# Fitting a small binder to a DUF982 protein

A binder for this site on a DUF982 domain-containing protein from Shinella faces a mixed chemical problem. Nonpolar and aromatic side chains lie among charges of both signs, so covering the oily patches risks stranding a polar group or bringing like charges together. All structures and binding effects described here are computed by a model, not measured.

Target sequence: MHSNSFQPEELTAVKAVYDDIVAQDWFDQTEEARLSFARYLIDTYSISAITSERFRKIVECSARTHYSRKR

Starting binder, 79 residues: MSLREFKRRDRKFVRDLEELGVPEDVQNIALIVVNGYDILKRTGRKYVDIEMQEREFKRRARGNPKAIRVFDELVEAIL

The predicted pose of the binder on its target:
């Protein structure tokens, strides 16, 4: 049921982007933010027509704006 | 709209903005907005402040009325 629409290579690519961004020192380390960001990546990757490099740039931009720890 | 049709539409949109001289970082903001509205309509989930990003796109693209028109037409078609 879950991940039926994802190939293993696609899941690996999405996970690599997730791990890289969540490891940034500005990223909000709350469980809520991590979970929401993971869902955001999956939903965005599913509809994106963009290369993996550009995908990363787009979601990093979103993450800096919406998933950064305050102050 | 099927996932394959979404991908074709987004590729065309990016190509249109590129041909109109929209810088890549401004194109990326436009895609955040378009994908945000698609996700909202398809799933009911809102991961980003779509309206804030839409205002930022228009601020950065204000010297390019054709790009704003292309963007607005796509958003209207989604909503």

Each variant is built on, and compared with, the best design so far, called the working design.

## Aspartate 38 to glutamate and aspartate 49 to leucine

The binder's Asp38, in helix 2, touches target Ile47, while Asp49, in the following loop, has a backbone hydrogen bond with target His66. Together the substitutions are predicted to destabilize the complex. Both interactions survive and Leu49 adds packing against His66, so the contacts do not explain the setback.

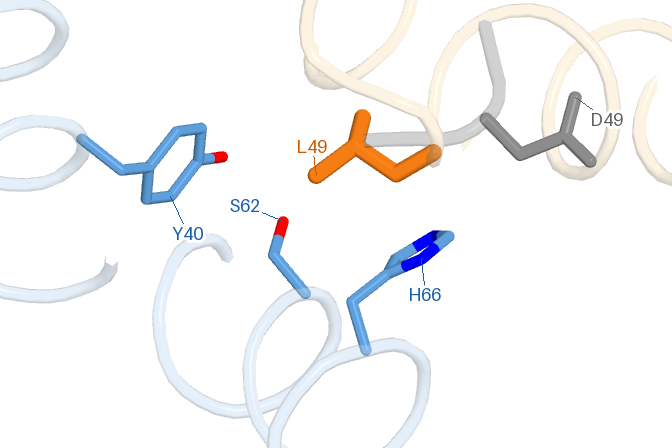
Aspartate 49 to leucine near target Tyr40, Ser62 and His66, with the old side chain gray, the new one orange and target residues blue. The close-ups each come from a single predicted structure, whose polar contacts are dashed; some don't hold up in repeat predictions, and the text doesn't count them.

## Asparagine 35 to glutamate

Asn35, in helix 2, rests against target Ile47. The predicted effect is negative. Glu35 keeps that contact and hydrogen-bonds to target Ser48, but binder Arg45 now lies near the like charge of target Arg39. Placing a carboxylate against isoleucine may also cost more than the bond returns.

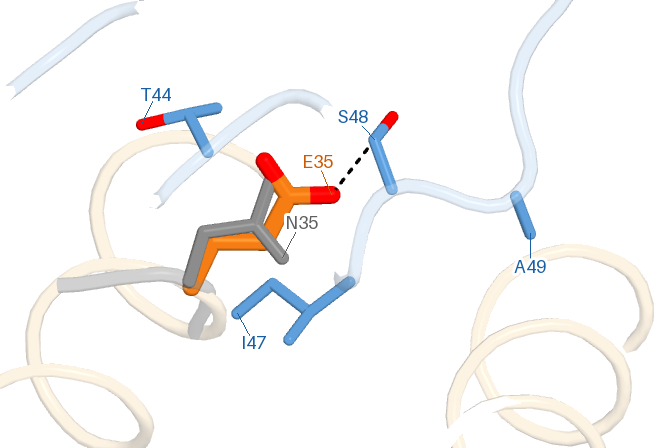
Asparagine 35 to glutamate, with target Thr44, Ile47, Ser48 and Ala49.

## Asparagine 28 to alanine

In helix 2, Asn28 hydrogen-bonds to target Arg54 and touches target Ile58. The variant is a far poorer predicted binder. The model cannot place it reliably on the target, perhaps because a methyl group is too small to replace either interaction.

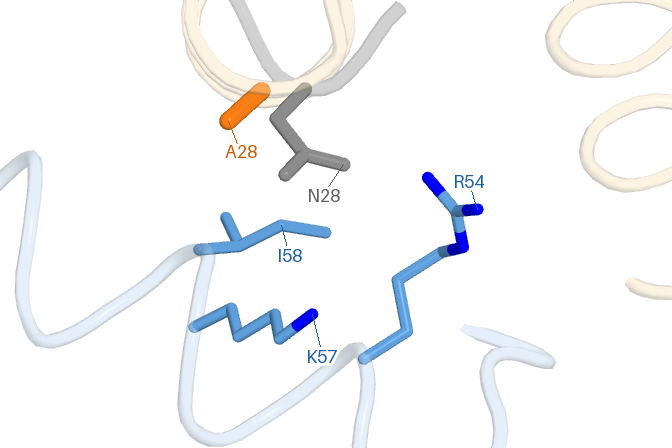
Asparagine 28 to alanine, with target Arg54, Lys57 and Ile58.

## Asparagine 35 to methionine and glutamine 53 to methionine

Asn35 meets target Ile47, and Gln53, in helix 3, meets target His66. This pair is predicted to stabilize the complex and enters the working design. Met35 reaches target Thr44, Met53 stays against His66, and binder Glu24 gains contact with target Arg54. Flexible, nonpolar side chains are probably easier to bury here than amides, though neither substitution can be credited alone.

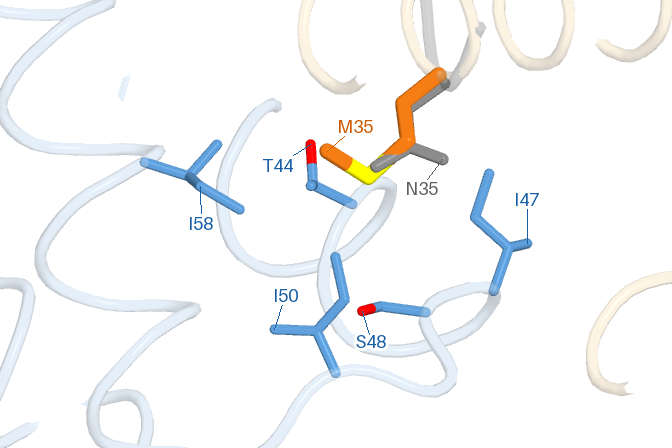
Asparagine 35 to methionine, with target Thr44, Ile47, Ser48, Ile50 and Ile58.

## Arginine 4 to lysine

Arg4, in helix 1, has no lasting contact with the target. Predicted binding is essentially unchanged, and the working design keeps arginine. Lys4 likewise stays clear of the target and preserves the positive charge.

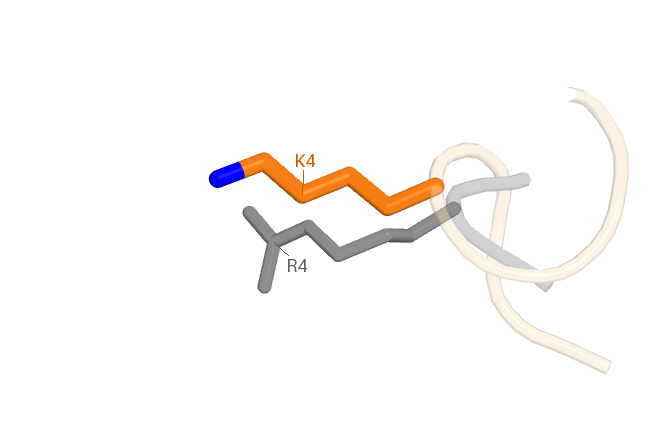
Arginine 4 to lysine, with no target residue close enough to draw.

## Asparagine 28 to arginine and isoleucine 39 to valine

Asn28 engages target Arg54 and Ile58; Ile39, farther along helix 2, touches target Asp43 and Thr44. The pair is predicted to be tolerated, without a gain, and is not adopted. Arg28 gives up the hydrogen bond but lies along Ile58 and target Lys57, despite the latter's like charge. Val39 retains only Asp43, while binder Met35 reaches target Phe55. Set beside the alanine variant, this suggests that packing at position 28 can substitute for hydrogen bonding.

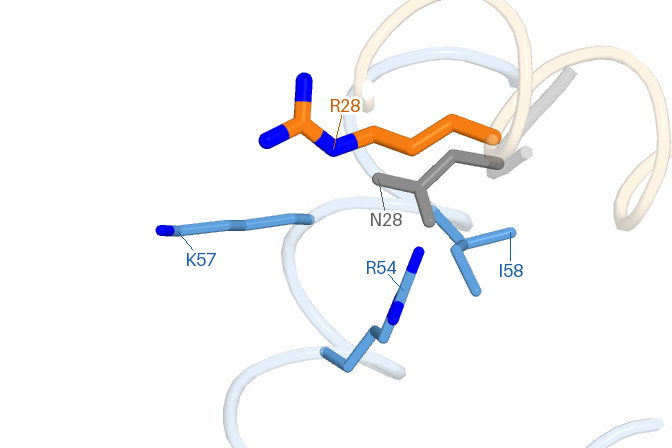
Asparagine 28 to arginine, with target Arg54, Lys57 and Ile58.

## Arginine 11 to phenylalanine

Arg11, in helix 1, leans on Ala49 in a target loop. The substitution is predicted to be severely damaging. No dependable binding arrangement emerges, so the cause is uncertain; a rigid ring may fit poorly where a flexible, charged chain lay.

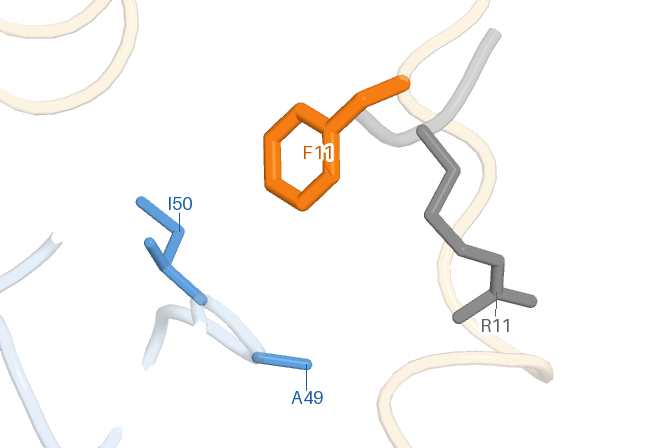
Arginine 11 to phenylalanine, with target Ala49 and Ile50.

## Valine 48 to isoleucine

The binder's loop residue Val48 sits against target Tyr40 and His66. The variant is predicted to bind more tightly and becomes the working design. Ile48 keeps both partners, and binder Met53 now also touches target Thr65. The extra carbon plausibly fills space by the rings while preserving valine's branched shape.

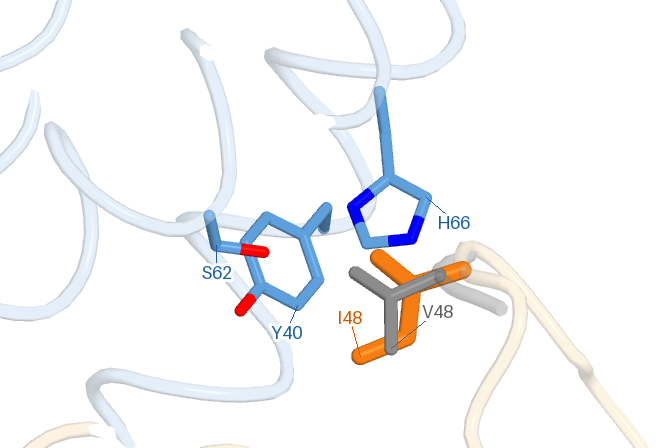
Valine 48 to isoleucine, with target Tyr40, Ser62 and His66.

## Phenylalanine 71 to valine

Phe71, in helix 4, makes no persistent target contact. With valine, the design is predicted to bind more weakly. Val71 does not engage the target either, yet binder Ile39 loses contact with target Ile47. The ring may support the fold that positions helix 2.

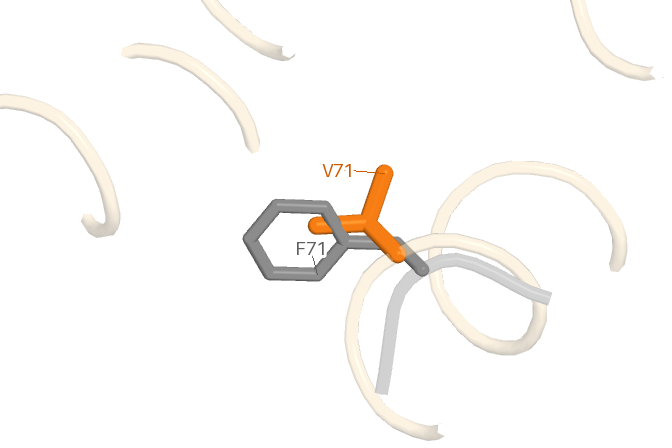
Phenylalanine 71 to valine, with no target residue near enough to show.

## Tyrosine 47 to aspartate

The binder's Tyr47, in the loop, lies against target Arg39, Tyr40 and Asp43, hydrogen-bonds to Asp43 and has a backbone hydrogen bond with target Tyr67. The predicted effect is strongly negative. Asp47 keeps the backbone bond and Tyr40 contact and forms a salt bridge with Arg39, but sits near the negative Asp43, while binder Arg45 approaches Arg39. The new ion pair apparently cannot offset this repulsion and the lost ring.

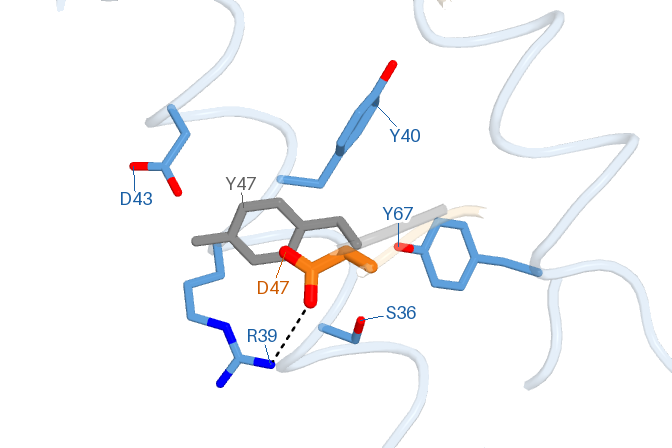
Tyrosine 47 to aspartate, with target Ser36, Arg39, Tyr40, Asp43 and Tyr67.

## Isoleucine 39 to leucine

In the working design, Ile39 spans target Asp43, Thr44 and Ile47. Its isomer gives a poorer predicted binder. Leu39 keeps these partners and adds target Tyr40, but binder Arg45 again nears target Arg39. Different branching may disturb the local fit, even as contacts are added.

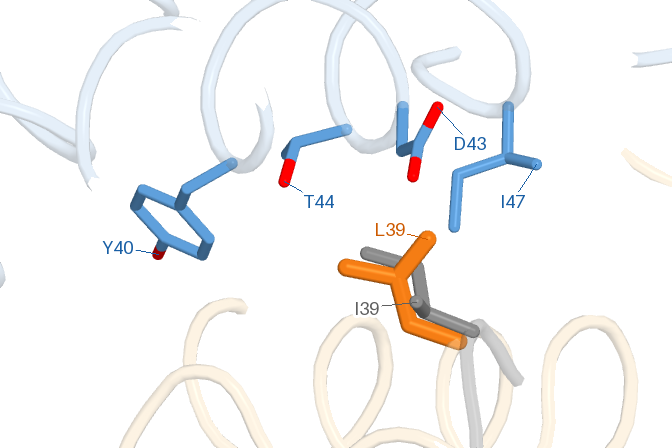
Isoleucine 39 to leucine, with target Tyr40, Asp43, Thr44 and Ile47.

## Isoleucine 39 to lysine

The same Ile39, against target Asp43, Thr44 and Ile47, now gives way to a positive side chain. This is predicted to destabilize the complex greatly. Lys39 touches only Asp43, without forming a salt bridge, so it seems to surrender nonpolar packing for little return.

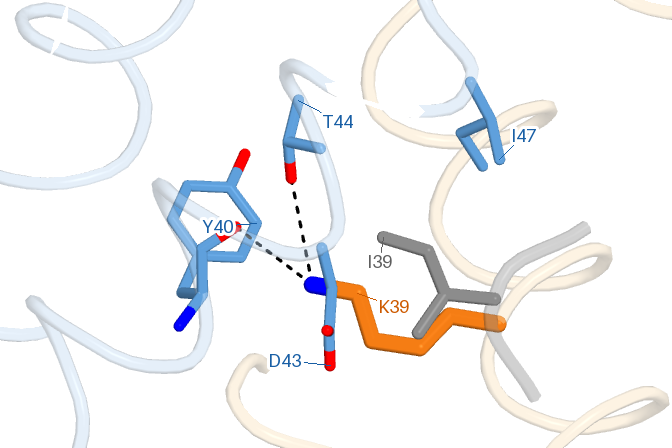
Isoleucine 39 to lysine, with target Tyr40, Asp43, Thr44 and Ile47.

## Arginine 11 to isoleucine and methionine 53 to tyrosine

Arg11 now only grazes target Ala49, and Met53 contacts target Thr65 and His66. The variant is predicted to bind much more weakly. Ile11 meets Ala49, while Tyr53 touches target Ser62 and His66 and hydrogen-bonds to Thr65. However, binder Ile32 and Ile39 lose packing, and Tyr47 loses its backbone bond with target Tyr67. Either substitution could have shifted the binder.

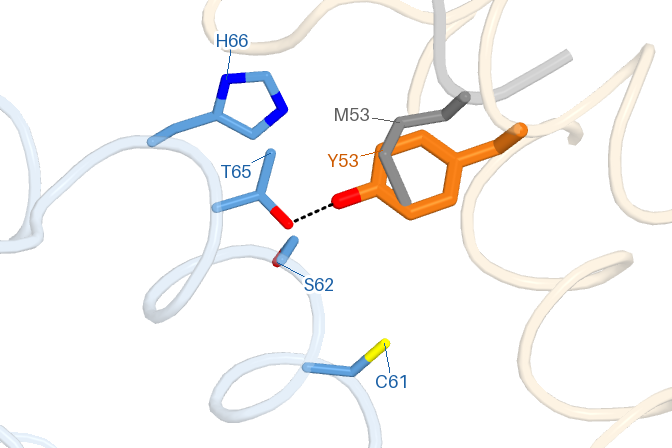
Methionine 53 to tyrosine, with target Cys61, Ser62, Thr65 and His66.

## Isoleucine 48 to phenylalanine

Ile48 nestles against target Tyr40 and His66. Phenylalanine here is predicted to be highly damaging. It touches both rings, but the backbone bonds from binder Tyr47 to Tyr67 and binder Asp49 to His66 disappear, as does binder Met52's contact with His66. The bulkier side chain probably pries the loop away.

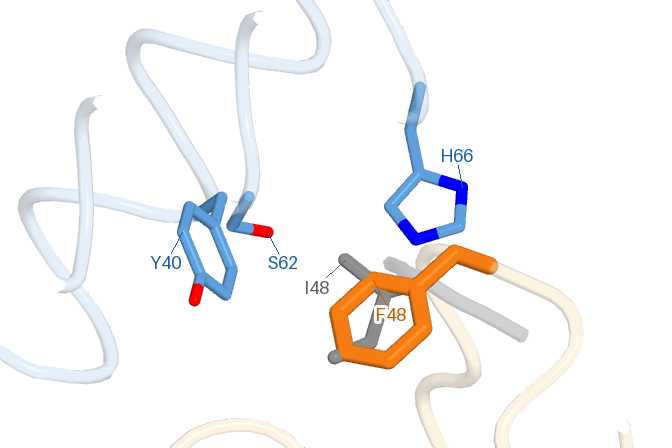
Isoleucine 48 to phenylalanine, with target Tyr40, Ser62 and His66.

## Phenylalanine 6 to tyrosine and aspartate 49 to glutamate

Phe6, in helix 1, brushes target Ile47, and Asp49 has its backbone bond with target His66. Though both substitutions are conservative, their predicted effect is sharply negative. Tyr6 has no stable target contact. Glu49 keeps the bond and leans on His66, but binder Met52 and Met53 lose target His66 and Thr65, respectively. Helix 3 may have moved, and either change could be responsible.

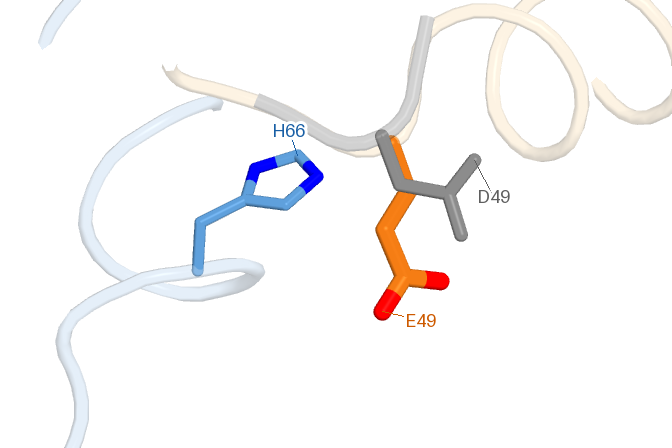
Aspartate 49 to glutamate, with target His66.

## Valine 14 to phenylalanine and isoleucine 39 to valine

Val14, in helix 1, skims target Arg54, while Ile39 covers target Asp43, Thr44 and Ile47. The combination is a poorer predicted binder. Phe14 makes no sustained target contact, and Val39 keeps isoleucine's partners. Elsewhere contacts reshuffle: binder Arg42 hydrogen-bonds to target Ser46, and Met35 trades target Ile47 for Ile58. Val39 appeared earlier in a tolerated pair, which casts suspicion on Phe14 without isolating it.

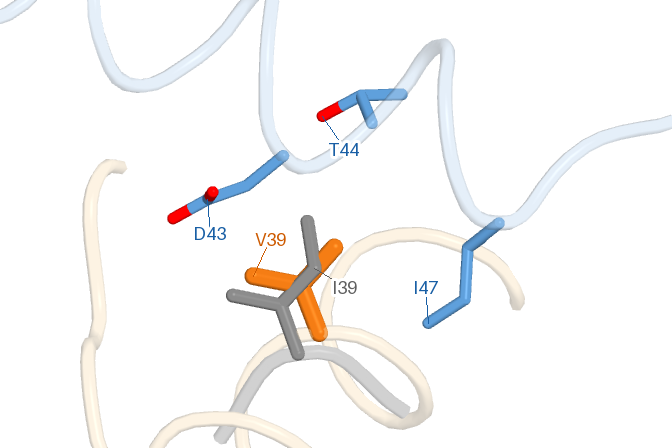
Isoleucine 39 to valine, with target Asp43, Thr44 and Ile47.

## Aspartate 10 to leucine

Asp10, in helix 1, makes only glancing contact with target Ile47 and Ala49. Leucine is predicted to be advantageous and joins the working design. Its own contact remains marginal, but binder Phe6 and Lys7 settle against Ile47 and Arg11 against Ala49, although Met53 loses target Thr65. Removing a charge beside this nonpolar patch may let helix 1 sit closer.

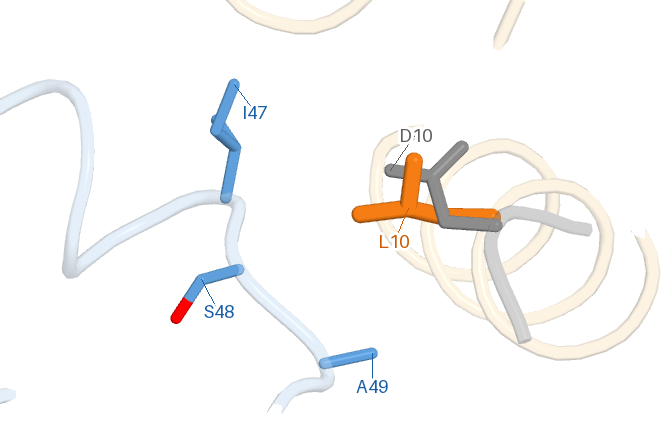
Aspartate 10 to leucine, with target Ile47, Ser48 and Ala49.

## The resulting design

The best design overall carries Leu10, Met35, Ile48 and Met53. It is a far better predicted binder than the start, with a confidently modelled interface.

Final sequence: MSLREFKRRLRKFVRDLEELGVPEDVQNIALIVVMGYDILKRTGRKYIDIEMMEREFKRRARGNPKAIRVFDELVEAIL

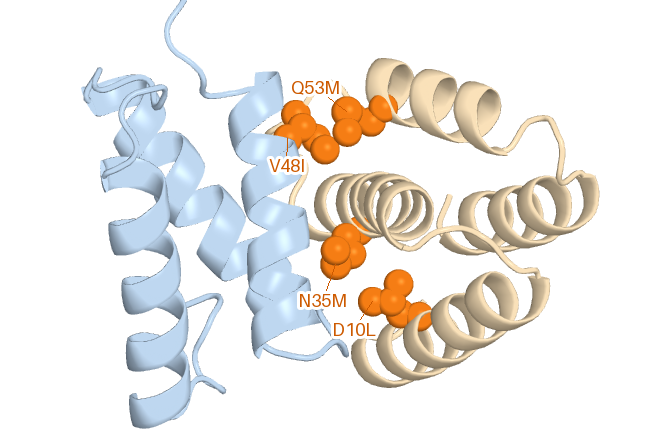
The whole final complex, with the target pale blue, the binder pale orange and side chains that differ from the start as orange spheres.

## What this target asks of a binder

The predictions favor nonpolar cover around target Thr44 and Ile47, supplied by binder Met35, Ile39 and helix 1, with leucine preferred to aspartate at position 10. Around target Tyr40 and His66, they favor tyrosine at binder position 47, isoleucine at 48 and intact backbone hydrogen bonds along the loop. Methionine at 53 is supported only jointly with Met35.

Binder position 28 appears to need a side chain that reaches target Ile58, alongside Leu31 and Ile32. The modelled interface also retains salt bridges from binder Glu24 to target Lys57 and binder Arg45 to target Asp43, though neither residue was varied.

The predictions discourage glutamate at binder position 35, leucine or lysine at 39, aspartate at 47, phenylalanine at 11 or 48, and shrinking Phe71. Above all, they favor side chains that fit without displacing their neighbors' interactions.